# Side chains at the interface of a HycA minibinder

The surface that this binder covered on HycA, a bacterial formate hydrogenlyase regulatory protein, combined a largely nonpolar patch of strand and helix with loops bearing tyrosines, arginines and aspartates. It also took in the target's C-terminus. The binder had 71 residues, forming three helices and a tail.

Target sequence: MAVPLRIPIAHEPDYRNDTIGRYAAGYFYAAVHGARRDVDDLDESFAWYAYVHRFDHDGRHEASTIRRIGVGRYLTDPQAVDRILATLMDELDAPRFDDIAVQPFRLTDDGALFGLVDESDADRGDWAELYPDRLGFTQPWDGSYST

Starting binder sequence: SMDYFYRARDKLREKAEEGDEIIKEMLEKLEAQIELMEELAKDPALAEEFKKARKAARNISRFFPPDIRVR

The predicted pose of the binder on its target:
Amino acid sequence: MAVPLRIPIAHEPDYRNDTIGRYAAGYFYAAVHGARRDVDDLDESFAWYAYVHRFDHDGRHEASTIRRIGVGRYLTDPQAVDRILATLMDELDAPRFDDIAVQPFRLTDDGALFGLVDESDADRGDWAELYPDRLGFTQPWDGSYST
Amino acid sequence: SMDYFYRARDKLREKAEEGDEIIKEMLEKLEAQIELMEELAKDPALAEEFKKARKAARNISRFFPPDIRVR
């Protein structure tokens, strides 16, 4: 039993997955989210990031652009989020929002985990989780998620 | 189509009972947007206003602190 090679993620306007889709070179996933950081300083244990993950047409991860936009438990300037995401997405050629299907990938940046990680085990079964968003994907692999 | 927002509200109500004033303020704002969405959904002519309220509600829940998960 295993997660599929390409994990569907549904485009959901004005929900959690509303800035994902296709562009000229493949797929993209863009978001803003807070993350726990693996650092010694408790005052810096949380930070907020804006990021774009880019994938080729087979759904393989090619690159991510990740920017820290705040330190702390709470985001201090939520009004800027749409502008920041638009700036990050400005480098995508001909983007359009759509459902995507992408392969698992994992990276660590600034002490925080990013990616779509196979978290399968005997208790939960086949499971993939998106970090730092904490969206869980499982059967029937229709692009919907648990939070 | 409202299901995510009801789950987000319920999670925030749980956390607000722990006494955090920032969480209580987030909850008040989220509940106001949900109520607005429910009223706007009654009239298809107000679809643009509904979309604005939905975006505001999403932005509140999107910016929950990372230790709060909506189930």
């Amino acid at each position: 039993m295993a997660v599929p090679l390409r994990i569907p993620i549904a485009h959901e306007p004005d929900y959690r997955n509303d800035t994902i889709g296709r562009y000229a070179a493949g797929y993209f996933y863009a978001a803003v989210h807070g993350a726990r950081r693996d650092v010694d300083d408790l005052d810096e244990s949380f930070a907020w990031y804006a990021y774009v993950h880019r994938f080729d047409h087979d759904g393989r991860h090619e690159a991510s652009t990740i920017r820290r936009i705040g330190v702390g438990r709470y985001l201090t300037d939520p009004q800027a989020v749409d502008r920041i995401l638009a700036t990050l997405m400005d480098e995508l050629d001909a983007p359009r929002f759509d459902d995507i299907a992408v392969q698992p990938f994992r990276l660590t940046d600034d002490g925080a985990l990013f990616g779509l990680v196979d978290e399968s085990d005997a208790d939960r079964g086949d499971w993939a989780e998106l970090y730092p968003d904490r969206l869980g994907f499982t059967q029937p692999w229709d692009g919907s998620y648990s939070t | 189509s409202m299901d995510y927002f009801y789950r987000a509200r319920d999670k925030l109500r749980e956390k607000a009972e722990e006494g955090d004033e920032i969480i209580k303020e987030m909850l008040e704002k989220l509940e106001a947007q949900i109520e607005l969405m429910e009223e706007l959904a009654k009239d298809p002519a107000l679809a643009e206003e509904f979309k604005k309220a939905r975006k505001a509600a999403r932005n509140i829940s999107r910016f929950f602190p990372p230790d709060i998960r909506v189930r």

All structures and outcomes here were computed, and none was confirmed by experiment.

At the start, the binder's Asp20 and second helix met target Tyr74. Its third helix reached from target Asp14 and Tyr15 to the patch around Trp48, and its tail passed target Phe46, Arg73 and Thr147. Each step added two mutations to the best design so far and was compared with it.

## Step 1: Phe64Ile and Arg69Asp

Phe64Ile with Arg69Asp ranked higher, and both were kept. Tail position 64 grazed target Trp48 with either side chain. Binder Arg69 had formed a salt bridge with target Glu129 but lay near the target's positive Arg134, whereas Asp69 made no lasting contact. Binder Arg71 now reached Arg134, and binder Tyr4 met target Thr147. A better-settled tail may explain the gain, though neither mutation was tested alone.

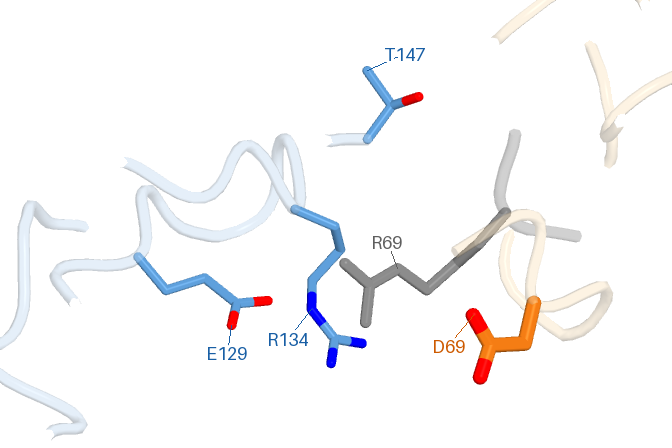
Arg69Asp is shown with target Glu129, Arg134 and Thr147, the old side chain in gray, the new in orange and target residues in blue. Here and below, any dashes link polar atoms that lie close in one sampled model; the text counts only contacts that most of the models share.

## Step 2: Lys55Tyr and Pro65Asp

Lys55Tyr and Pro65Asp ranked far lower and were dropped. Lys55, in the binder's third helix, had rested against target Asp14, and tail Pro65 against target Arg73 and Tyr74. The variant could not be placed reliably. Losing a positive charge beside an aspartate, or a proline that stiffened the tail, could have been responsible.

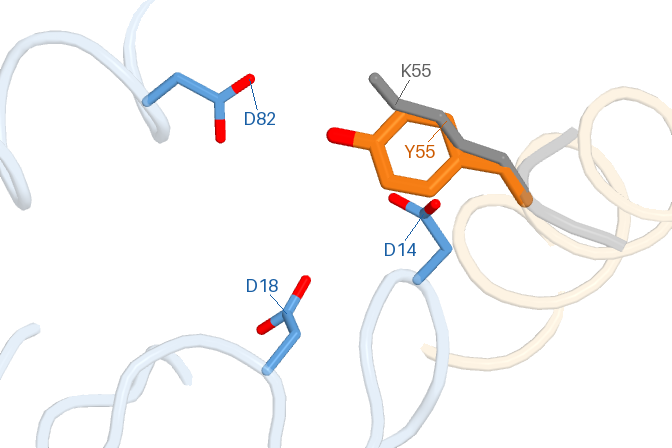
Lys55Tyr is laid onto the earlier pose beside target Asp14, Asp18 and Asp82.

## Step 3: Arg58Trp and Phe63Asp

With Arg58Trp and Phe63Asp, the design ranked far higher and became the best so far. Both sat in the third helix. Trp58 gave up arginine's salt bridge to target Asp18 but lay against target Tyr15, Arg16 and His33, suitable partners for a broad aromatic ring. Asp63 only skimmed the target's nonpolar Trp48, Leu75 and Pro78, which Phe63 had covered, while binder Arg62 moved onto target Val32 and Val81. Tryptophan seemed the likelier source of the gain.

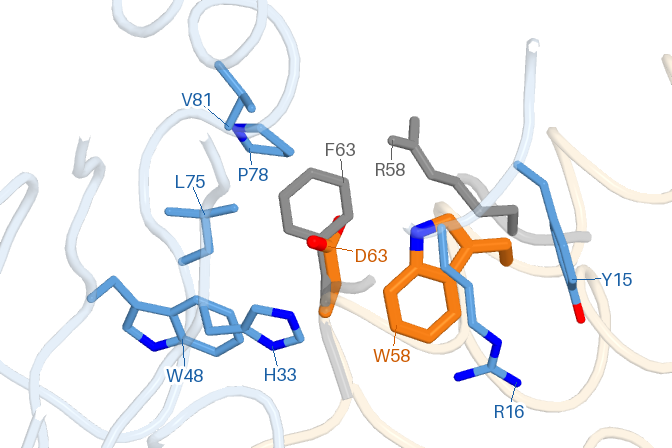
Arg58Trp and Phe63Asp appear with target Tyr15, Arg16, His33, Trp48, Leu75, Pro78 and Val81.

## Step 4: Asp20Asn and Ile68Leu

Asp20Asn plus Ile68Leu ranked far lower, so the step 3 design stayed. Binder Asp20, in a loop, had made a salt bridge to target Arg73 and a hydrogen bond to target Tyr74, while tail Ile68 only brushed Arg73. No dependable pose emerged. Asparagine keeps aspartate's shape without its charge, which made the salt bridge a plausible suspect.

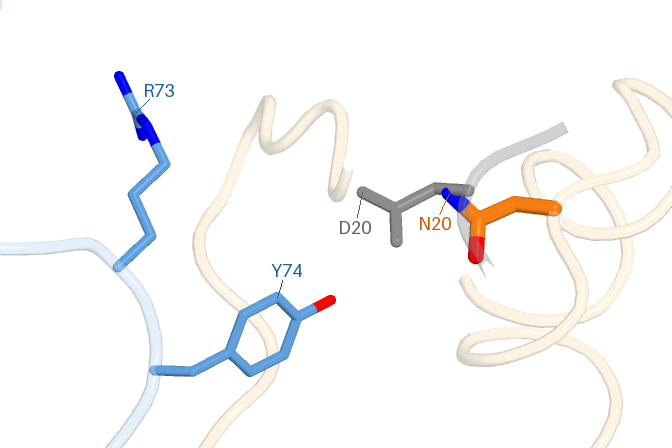
Asp20Asn is shown beside target Arg73 and Tyr74.

## Step 5: Ile23Ala and Arg54Lys

The pair Ile23Ala and Arg54Lys ranked lower and was set aside. In the third helix, Lys54 leaned on target Tyr15 as arginine had. In the second, Ala23 lost isoleucine's light touch on target Tyr74, and binder Asp20 and Pro65 also lost their contacts with that tyrosine. Ile23 may have helped to organize its neighbours.

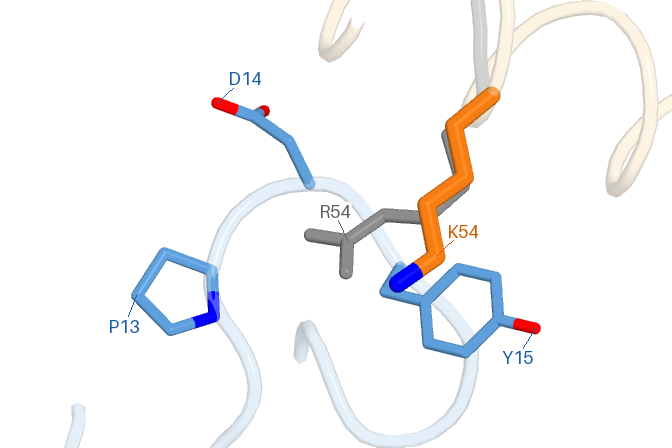
Arg54Lys is drawn with target Pro13, Asp14 and Tyr15.

## Step 6: Arg7Met and Arg71Glu

Arg7Met and Arg71Glu ranked far lower, and neither was kept. Arg7, in the binder's first helix, had hydrogen-bonded to target Thr147, which methionine no longer engaged. At the tail's tip, Glu71 still touched Thr147 but lost arginine's salt bridge to target Glu129 and hydrogen bond to the target's Arg134 backbone. This corner probably suited positively charged hydrogen-bond donors.

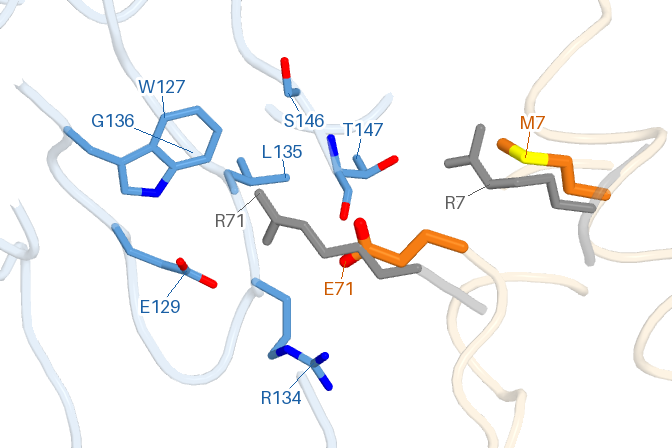
Arg7Met and Arg71Glu appear among target residues including Glu129, Arg134 and Thr147.

## Step 7: Tyr4Met and Arg62Leu

The variant with Tyr4Met and Arg62Leu ranked far lower and was discarded. First-helix Tyr4 had lain against target Arg16 and Thr147, and third-helix Arg62 against target Val32 and Val81. Leucine might seem a natural partner for valines, but without a trustworthy pose the contacts could not show which replacement did the harm.

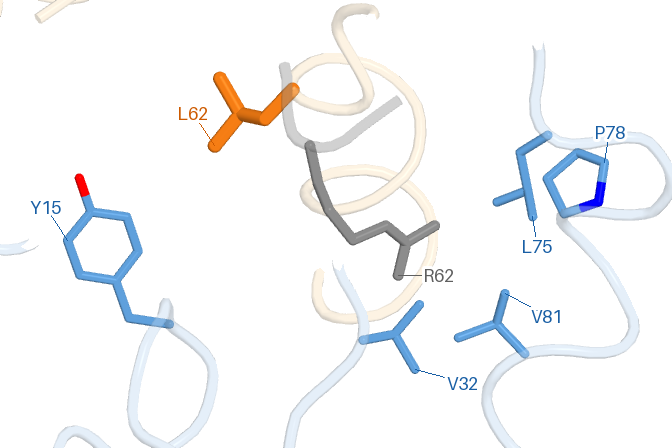
Arg62Leu is overlaid on the earlier pose with target Tyr15, Val32, Leu75, Pro78 and Val81.

## Step 8: Arg54Val and Lys55Arg

Arg54Val with Lys55Arg ranked far lower and was not retained. Val54 still met target Tyr15, and Arg55 reproduced lysine's contacts with target Asp14, Tyr15 and Asp18. Binder Trp58 lost touch with target His33, but the contacts otherwise explained little. Valine's poor fit in helices may have contributed.

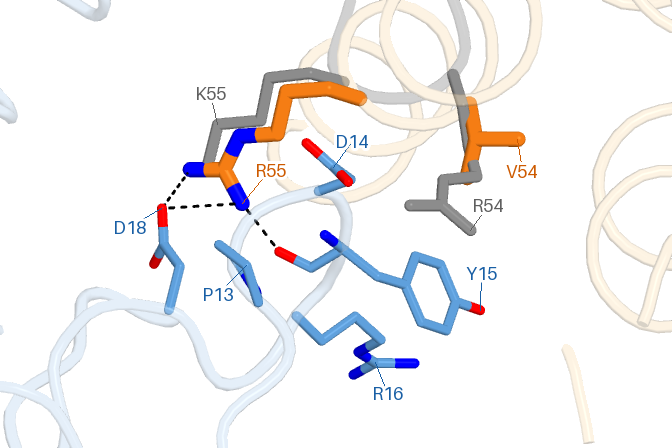
Arg54Val and Lys55Arg are shown with target Pro13, Asp14, Tyr15, Arg16 and Asp18.

## Step 9: Tyr4Arg and Asp20Ile

Together, Tyr4Arg and Asp20Ile ranked far lower and were dropped. The binder's placement became uncertain. Isoleucine could supply neither of Asp20's polar links to target Arg73 and Tyr74, and arginine at position 4 would have brought a like charge toward target Arg16. Either could have been costly.

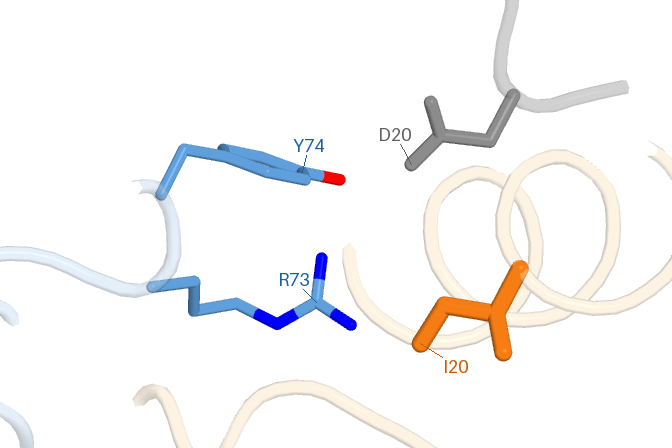
Asp20Ile is laid onto the earlier pose next to target Arg73 and Tyr74.

## Step 10: Tyr4Phe and Met26Ile

Tyr4Phe and Met26Ile ranked about level with the best design so far, which remained that of step 3. Phe4 kept the contacts with target Arg16 and Thr147, suggesting that the ring mattered more than the hydroxyl. Second-helix Ile26 lost methionine's faint contact with target Tyr74 at no evident cost.

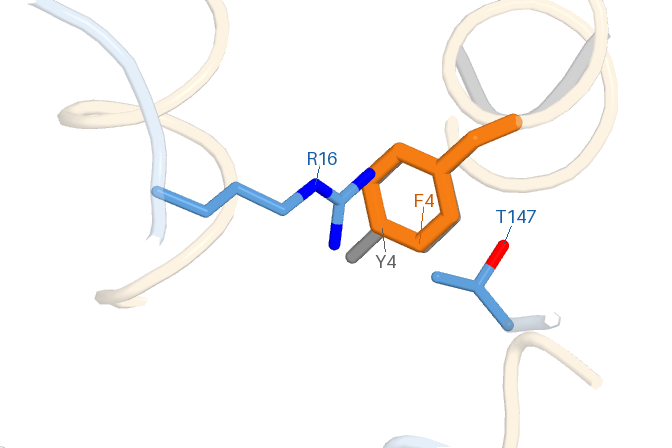
Tyr4Phe appears beside target Arg16 and Thr147.

## Step 11: Asp20Val and Met26Val

Asp20Val paired with Met26Val ranked far lower and was set aside. No reliable binding arrangement was predicted. Since position 26 had just tolerated a similar branched residue, the likelier cause was removing the binder's carboxylate from target Arg73 and Tyr74.

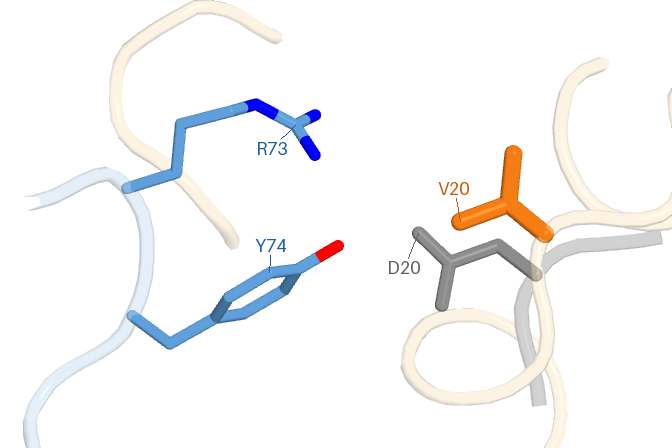
Asp20Val is superimposed on the earlier pose with target Arg73 and Tyr74.

## Step 12: Met26Phe and Asp67Glu

With Met26Phe and Asp67Glu, the design ranked far lower, and both were discarded. Phe26 pressed against target Tyr74, and tail Glu67 preserved the contact with target Phe46 and the salt bridge to target Arg73. Binder Pro66 now touched Arg73, while Trp58 left target His33. These modest changes did not explain so large a fall.

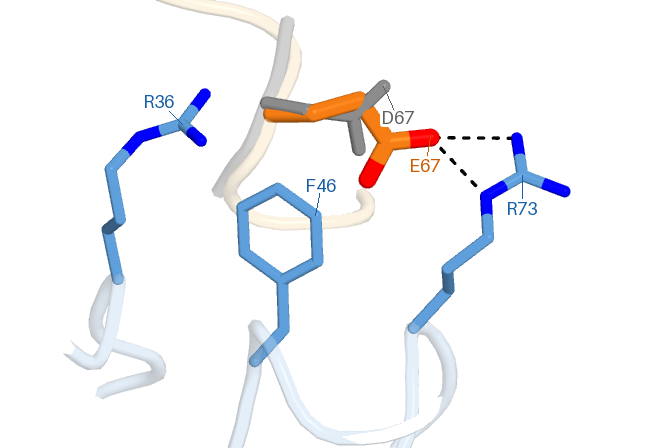
Asp67Glu is drawn with target Arg36, Phe46 and Arg73.

## Step 13: Tyr4Asn and Lys55Met

Tyr4Asn plus Lys55Met ranked far lower and was not kept. Asn4 hydrogen-bonded to target Thr147 but no longer reached target Arg16, and binder Arg7 lost its own bonds to Thr147. Met55 stayed against target Asp14 but, lacking lysine's amino group, lost the salt bridge to target Asp18 and the hydrogen bond to the Tyr15 backbone. Both sites plausibly contributed.

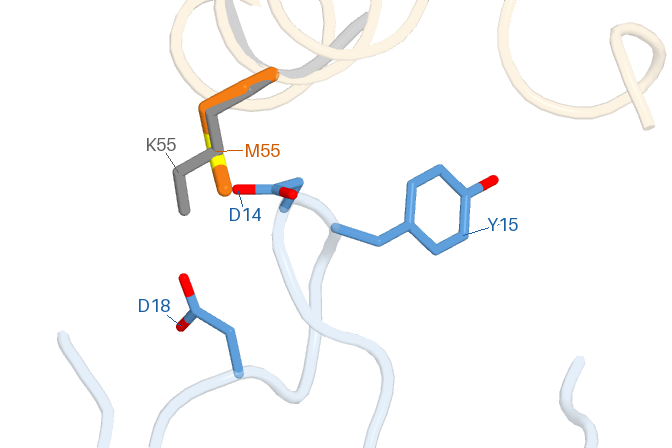
Lys55Met is shown with target Asp14, Tyr15 and Asp18.

## Step 14: Arg54Met and Asp63Asn

Arg54Met and Asp63Asn ranked lower, leaving the step 3 design in place. Met54 still met target Tyr15, and Asn63 skimmed the nonpolar patch as aspartate had. The cost may have been indirect: binder Lys55 switched its salt bridge from target Asp18 to Asp14 and lost its bond to the Tyr15 backbone, while Trp58 parted from target His33.

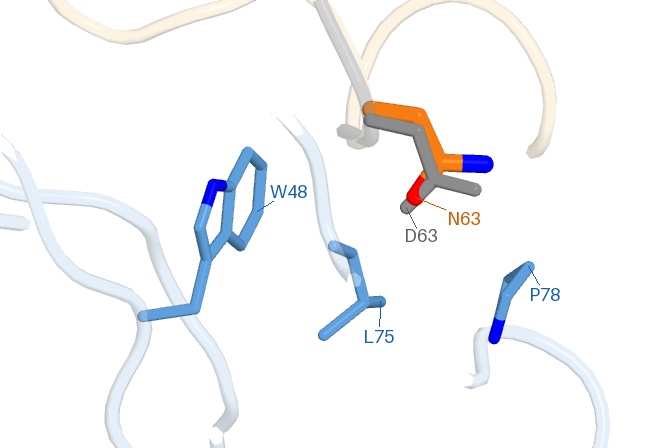
Asp63Asn appears with target Trp48, Leu75 and Pro78.

## Step 15: Asp63Tyr and Pro66Leu

The combination of Asp63Tyr and Pro66Leu ranked far lower and was dropped. Tyr63 engaged target Leu75 and Pro78, but Leu66 abandoned the seat that the tail's proline had held on target Gly34, Ala35, Phe46 and Trp48. The binder shifted, and its Asp20 lost both target Arg73 and Tyr74. A compact proline may have suited that seat better, although tyrosine could also have driven the shift.

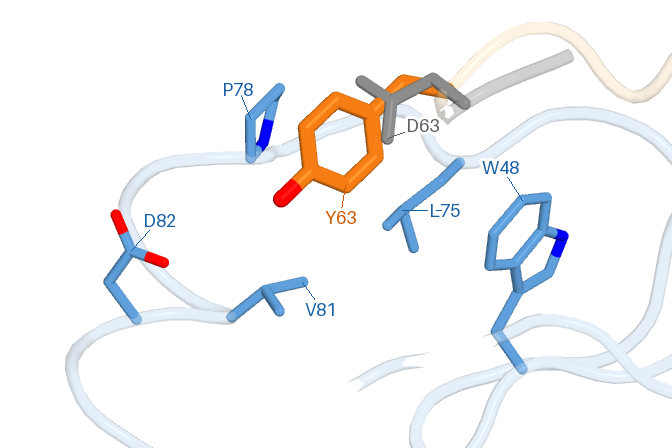
Asp63Tyr is drawn with target Trp48, Leu75, Pro78, Val81 and Asp82.

## Step 16: Ile64Val and Asp67Glu

Ile64Val with Asp67Glu ranked far lower, so neither went forward. Val64 still grazed target Trp48, and Glu67 kept its contacts with target Phe46 and Arg73. Binder Trp58 and Arg62 lost target His33 and Val32, respectively. The resemblance to step 12 suggested that glutamate's extra length disturbed the fit even with its salt bridge intact.

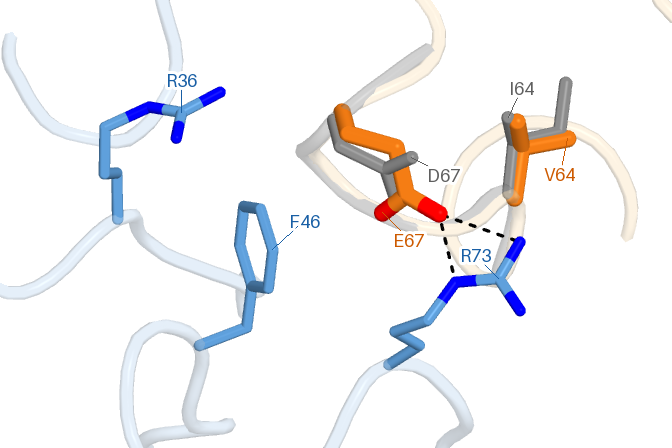
Ile64Val and Asp67Glu are shown with target Arg36, Phe46 and Arg73.

## Step 17: Gln33Lys and Asp63Phe

Gln33Lys and Asp63Phe ranked higher, and both were kept. Second-helix position 33 made no lasting target contact either way. The restored Phe63 covered target Trp48, Leu75, Pro78 and Val81, while binder Arg62 withdrew from target Val32 and Val81. Burying this nonpolar patch probably supplied the gain, implying that step 3 had risen in spite of Phe63Asp.

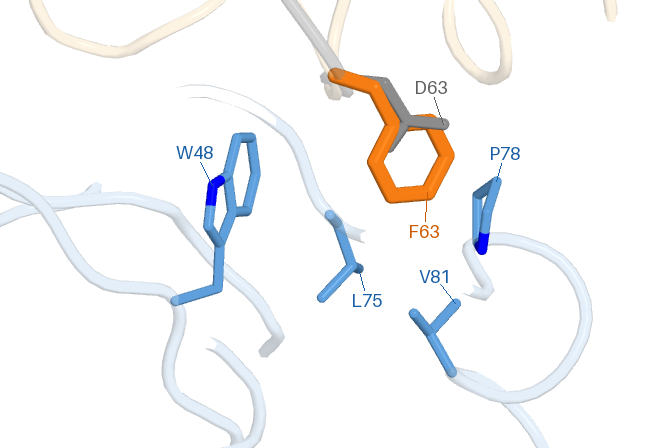
Asp63Phe appears with target Trp48, Leu75, Pro78 and Val81.

## The resulting design

The step 17 design was the best overall and ranked far higher than the start, from which it differed by Gln33Lys, Arg58Trp, Phe64Ile and Arg69Asp.

Final binder sequence: SMDYFYRARDKLREKAEEGDEIIKEMLEKLEAKIELMEELAKDPALAEEFKKARKAAWNISRFIPPDIDVR

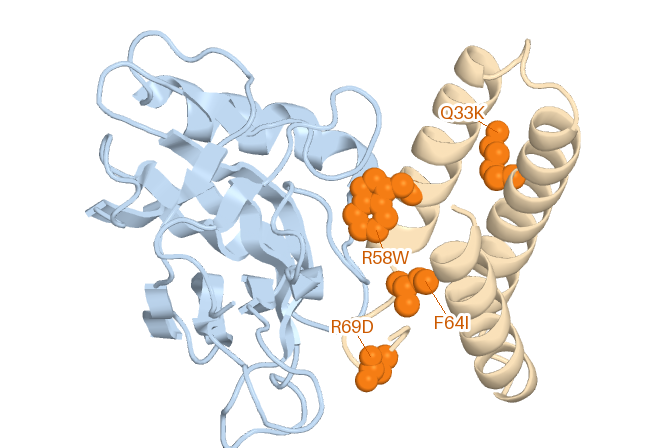
The final complex shows the target in pale blue and the binder in pale orange, with side chains that differ from the start as orange spheres.

## What HycA wants from a binder

Because mutations came in pairs, preferences at single positions remained inferences. The predictions favored aromatic rings on the binder: Trp58 against target Tyr15 and Arg16, Phe63 on the patch around target Trp48, and tyrosine or phenylalanine at position 4 near target Thr147. They also favored keeping Pro65 and Pro66 where the tail crossed target Tyr74 and Phe46, with Ile23 and Arg54 beside target Tyr74 and Tyr15, respectively.

Around these, the favored charges were binder Asp20 and Asp67 toward target Arg73, Lys55 toward target Asp18, Arg7 toward target Thr147, and Arg71 toward target Glu129.

The predictions argued against removing those charges, replacing the tail prolines or losing the ring at position 4. Even conservative swaps such as Asp20Asn and Asp67Glu appeared only in variants that ranked far lower, so similar chemistry was no guarantee of similar predicted binding.